# Reshaping a nanobody against a lipoyl domain-containing protein

The site on this lipoyl domain-containing protein from *Streptomyces pristinaespiralis* crowds acidic and basic side chains onto a few strands, flanked by loops bearing prolines and a tryptophan. A binder must cover the nonpolar surface while accommodating both kinds of charge. All structures and binding effects described here are computed, not measured.

Target sequence: MAQTTVVTAARPGWVEDGQWDEFQLFVHLSVGAGDRVWKNQPLFDLETVKVRFEVPSPVEGKVLGVYVDDGARVGPNAPIMKIAF

Starting nanobody: QVQLVESGGGLVQAGGSLRLSCAASGSTSNLGSMGWYRQAPGKQRDFLAVIFLSGRTDYADSVKGRFTISRDNAKNTAYLQMNSLKVEDTAVYYCAAQDLSLYWSAYWGQGTQVTVSS

Residues are numbered sequentially along each chain, not by an antibody scheme. Every swap is made in the nanobody and compared with the template, the best design so far.

## Step 1: Y103A

Y103, in CDR3, lies against target V55 and P56. Alanine is predicted to bind worse, and the complex has no reliable pose. A methyl group probably cannot cover this nonpolar patch as the ring does.

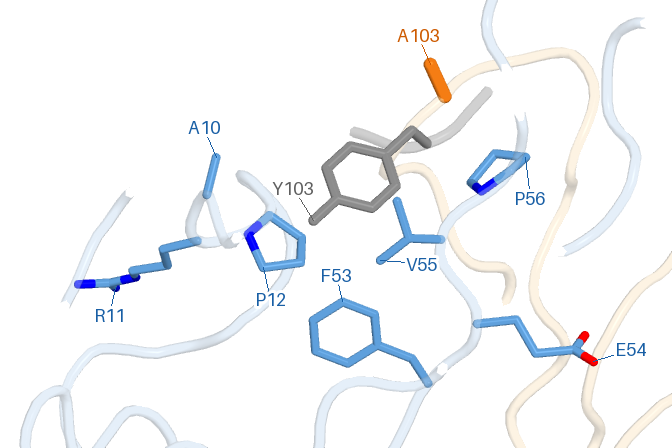
Y103A near target V55 and P56, with the old side chain gray, the new one orange and target residues blue. These views use one predicted model apiece and draw its polar contacts as dashes; a bond that most other predictions lack is treated as absent in the text.

## Step 2: Y103G

Glycine removes the same side chain from target V55 and P56 entirely. The calculation strongly disfavors it and leaves the binding geometry uncertain. Added backbone flexibility may compound the loss of the ring.

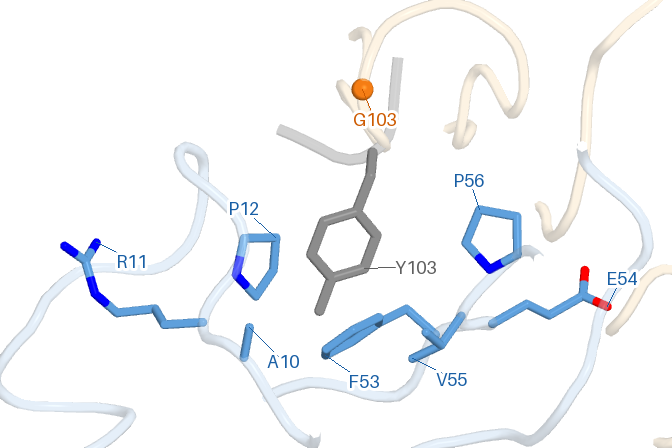
Y103G, overlaid on the template's pose, near target V55 and P56.

## Step 3: F52K/L53Y

In CDR2, F52 rests on target D45, R52, F53 and E54, while L53 touches target P42 and hydrogen-bonds through its backbone to E54. The double variant is expected to be a much weaker binder. With no dependable pose and both swaps made together, the cause cannot be assigned.

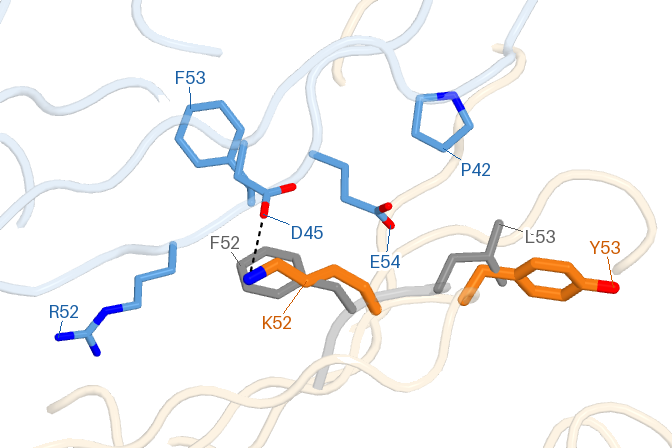
F52K/L53Y beside target P42, D45 and R52 to E54.

## Step 4: F52Q

Here F52 alone changes, above target D45 and R52 to E54. Glutamine is predicted to destabilize the complex greatly, and no clear arrangement emerges. Although these neighbors are mostly charged, their carbon segments seem to suit a flat ring better than a flexible amide.

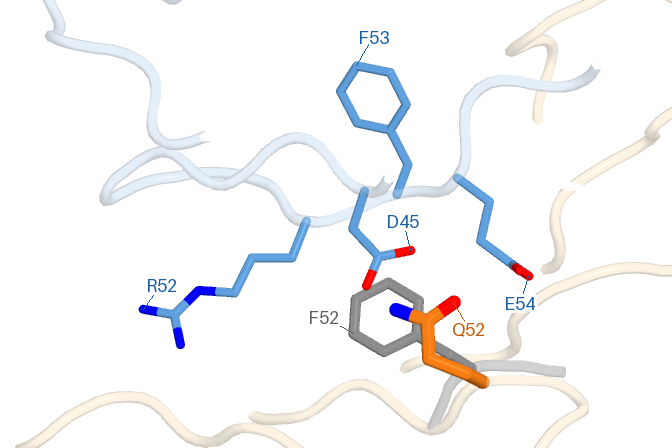
F52Q, overlaid on the template's pose, near target D45 and R52 to E54.

## Step 5: F52Y/Q98K

The F52 ring gains a hydroxyl, and lysine replaces CDR3 Q98, which touches target E54 and hydrogen-bonds to its backbone. The pair is computed to be highly unfavorable. Its pose is unresolved, and either swap could be responsible.

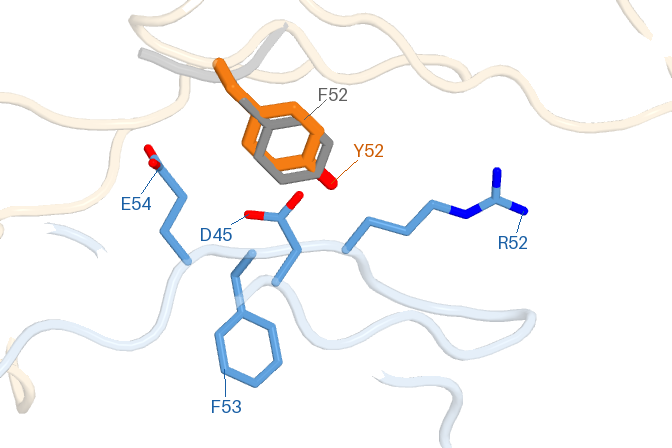
The F52Y swap, overlaid on the template's pose, near target D45 and R52 to E54.

## Step 6: Q98K

Lysine now replaces Q98 by itself, next to target E54. This variant is predicted to bind far worse, again without a trustworthy pose, so Q98K could account for the previous result. A nearby glutamate does not guarantee a salt bridge, and the amide's bond to the backbone probably matters more.

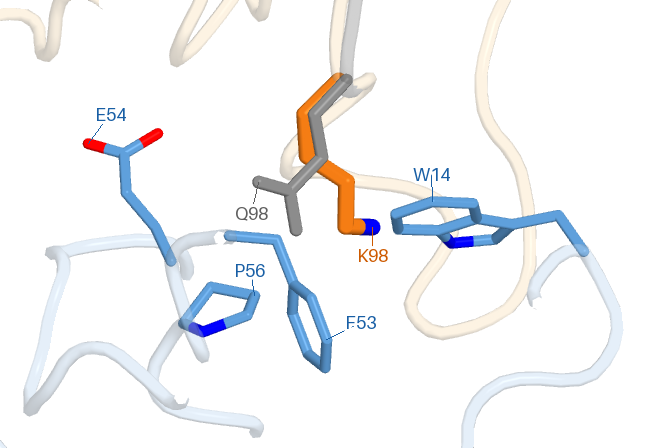
Q98K near target W14, F53, E54 and P56.

## Step 7: D58S

D58, in CDR2, forms a salt bridge with target R52 but also sits near the like-charged target E47. Serine is strongly favored by the calculation and enters the template. Its hydroxyl hydrogen-bonds to both residues, and binder R56 gains a salt bridge to E47. Relieving the repulsion apparently outweighs giving up the original ion pair.

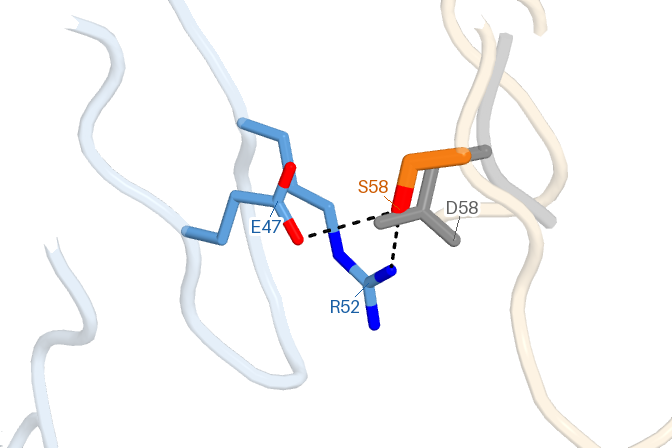
D58S with target E47 and R52.

## Step 8: S101G

S101, in CDR3, only grazes target N40. Glycine is expected to make a much weaker binder, with no well-defined pose. So faint a contact does not explain this, though the loop may become too flexible.

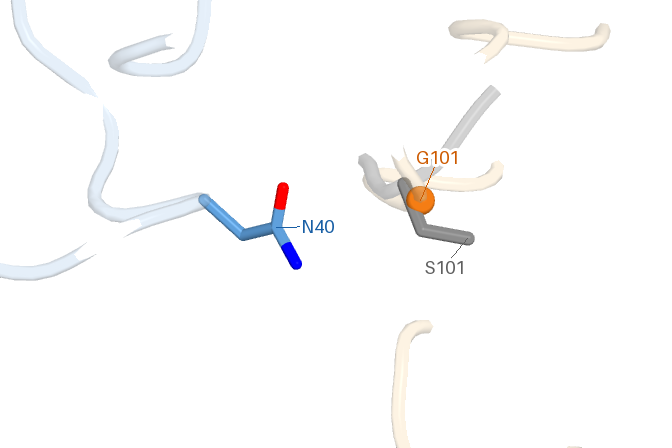
S101G, overlaid on the template's pose, near target N40.

## Step 9: F52Y/W104N

F52 still covers target D45 and R52 to E54. In CDR3, W104 lies along target A10, R11 and P12, with a backbone hydrogen bond to G13. Together the swaps are predicted to stabilize the complex, and both are kept.

Y52 retains its packing on target D45, F53 and E54, loses that on R52, and hydrogen-bonds to E47. N104 contacts target G13, hydrogen-bonds to its backbone and pairs main chain to main chain with W14. Either set of polar contacts could underlie the gain, since neither swap is isolated.

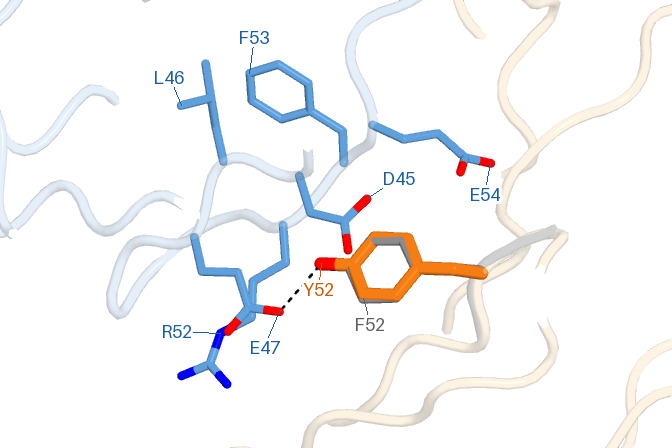
The F52Y swap among target D45 to E47 and R52 to E54.

## Step 10: L102D

L102, in CDR3, has no lasting contact with the target. Aspartate is computed to be favorable and joins the template. It makes no lasting contact either, so the interface offers no explanation. A charged group may simply suit solvent better here.

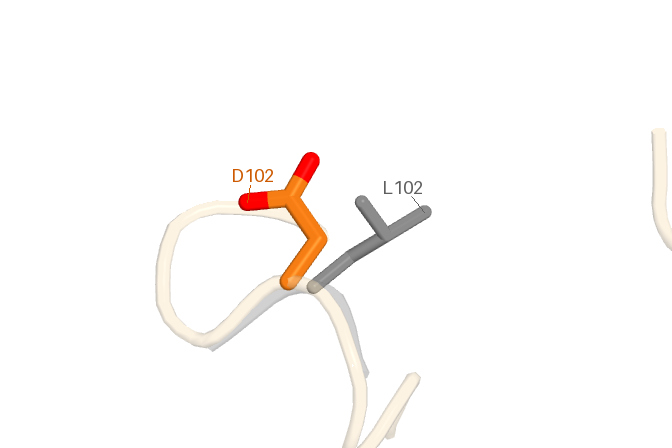
L102D, with no target residue close enough to be drawn.

## Step 11: R56G

R56, in CDR2, leans on target H28 and forms salt bridges with target D45 and E47. Glycine is predicted to bind far worse. It no longer engages the target, and binder L53 and L100 lose their packing on target P42 and E54, respectively. The arginine probably both offsets the acidic pair and helps seat the binder.

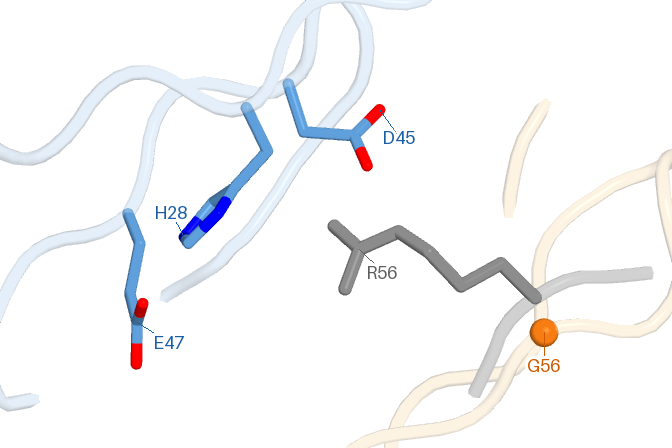
R56G near target H28, D45 and E47.

## Step 12: S33H

S33, in CDR1, touches target E54 and hydrogen-bonds to it through its own backbone. Histidine is strongly disfavored by the calculation. It adds packing on target F53 and hydrogen bonds to the backbone of R52 and E54. However, binder L100 leaves E54, and binder Y103 loses a backbone hydrogen bond to target W14. The larger side chain may displace CDR3.

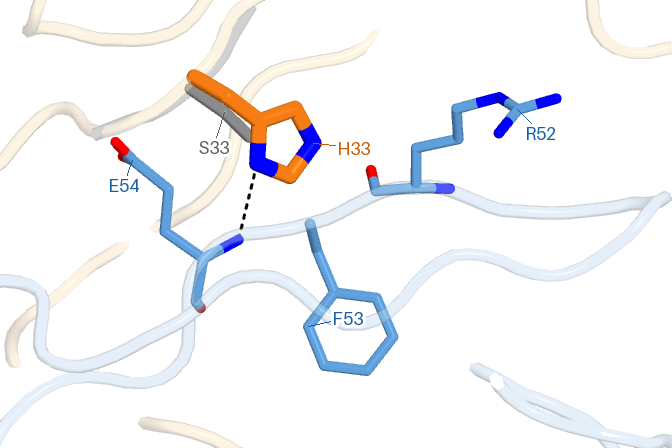
S33H beside target R52, F53 and E54.

## Step 13: L100P/S101A

In CDR3, L100 sits against target P42, E54 and P56, while S101 brushes target N40. These swaps are predicted to destabilize the complex greatly. Neither new residue keeps a steady contact. Lost leucine packing or a loop bent by proline is plausible, but alanine may also contribute.

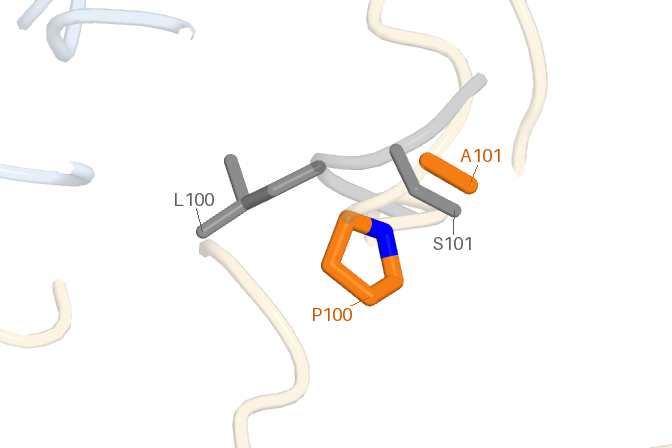
L100P/S101A, with the old binder overlaid on the new pose and no target residue close enough to be drawn.

## Step 14: S33R/Y52R

Binder S33 and Y52 both touch target E54, and Y52 also reaches target D45, E47 and F53. The double arginine variant is computed to be highly unfavorable, and its placement is uncertain. Despite the acids nearby, crowding at 33 or loss of the ring at 52 could be the cause.

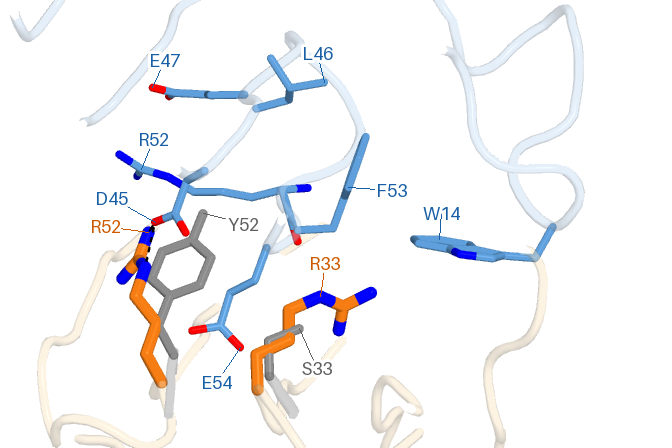
S33R/Y52R near target D45, E47 and R52 to E54.

## Step 15: N30E/L100F

N30, in CDR1, lightly contacts target N40, and L100 lies on target P42, E54 and P56. The variant is expected to be a far weaker binder and finds no convincing pose. Phenylalanine may be too bulky, but its effect cannot be separated from that of the new charge.

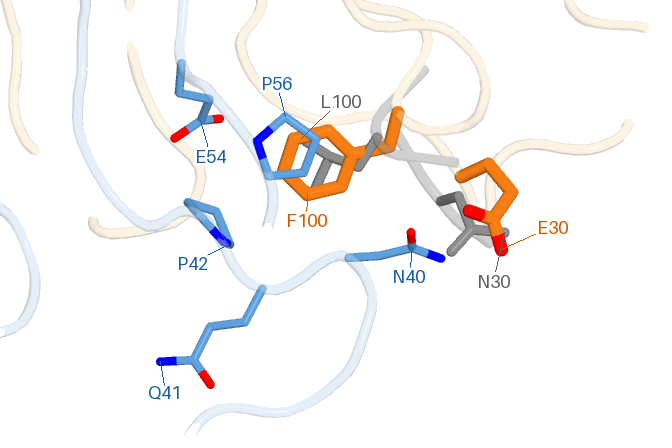
N30E/L100F, overlaid on the template's pose, near target N40, P42, E54 and P56.

## Step 16: Y52D

Y52 covers target D45, F53 and E54 and hydrogen-bonds to E47. Aspartate is predicted to bind much worse. It lies close to the like charges of D45 and E54, and neighboring contacts rearrange: binder F47 shifts from target R52 to V51, and binder L53 from target P42 to E54. Repulsion likely adds to the cost of losing the ring.

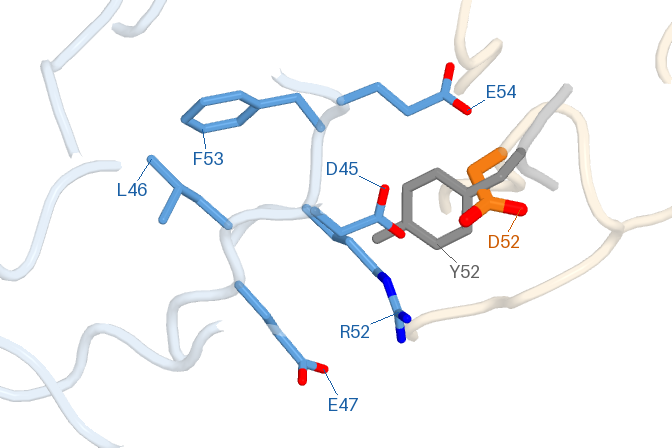
Y52D among target D45 to E47 and R52 to E54.

## Step 17: Y59L

Y59, in CDR2, hydrogen-bonds to target R52 through its backbone. Leucine leaves predicted binding essentially unchanged, so the template keeps tyrosine. The bond persists, as befits a contact made by the main chain.

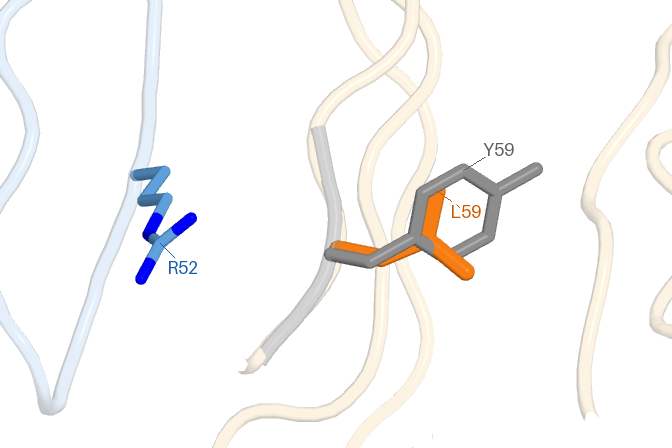
Y59L beside target R52.

## The resulting design

The best design carries F52Y/D58S/L102D/W104N. It is predicted to bind far better than the starting nanobody, with a confidently modelled interface.

Final sequence: QVQLVESGGGLVQAGGSLRLSCAASGSTSNLGSMGWYRQAPGKQRDFLAVIYLSGRTSYADSVKGRFTISRDNAKNTAYLQMNSLKVEDTAVYYCAAQDLSDYNSAYWGQGTQVTVSS

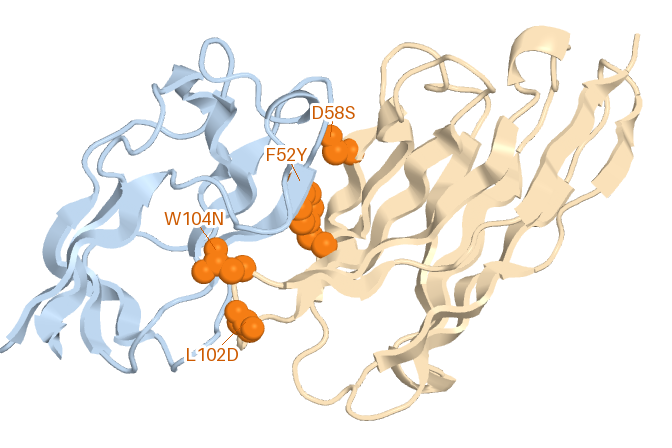
The final complex, with the target pale blue, the binder pale orange and side chains that differ from the start as orange spheres.

## What the predictions favor at this site

The interface centers on target R52 to P56 and the adjacent acids D45 and E47. Here the predictions favor an aromatic ring at binder position 52, arginine at 56 to pair with the acids, and neutral serine at 58 to bridge target E47 and R52. Beside target E54, they favor a small residue at binder 33 and glutamine at 98.

In CDR3, the preferred design keeps Y103 over target V55 and P56, L100 against target P42 and P56, and serine at 101. Aspartate is favored at 102, away from the target. Asparagine at 104 meets the backbone of target G13, though its benefit is computed only alongside Y52. The framework adds contacts that no swap tests, including binder D46 with target K50 and binder W108 with target W14.

The calculations argue against acids at binder 52 or 58, lysine at 98, bulk at 33, loss of the ring at 52 or 103, and glycine at 56 or 101.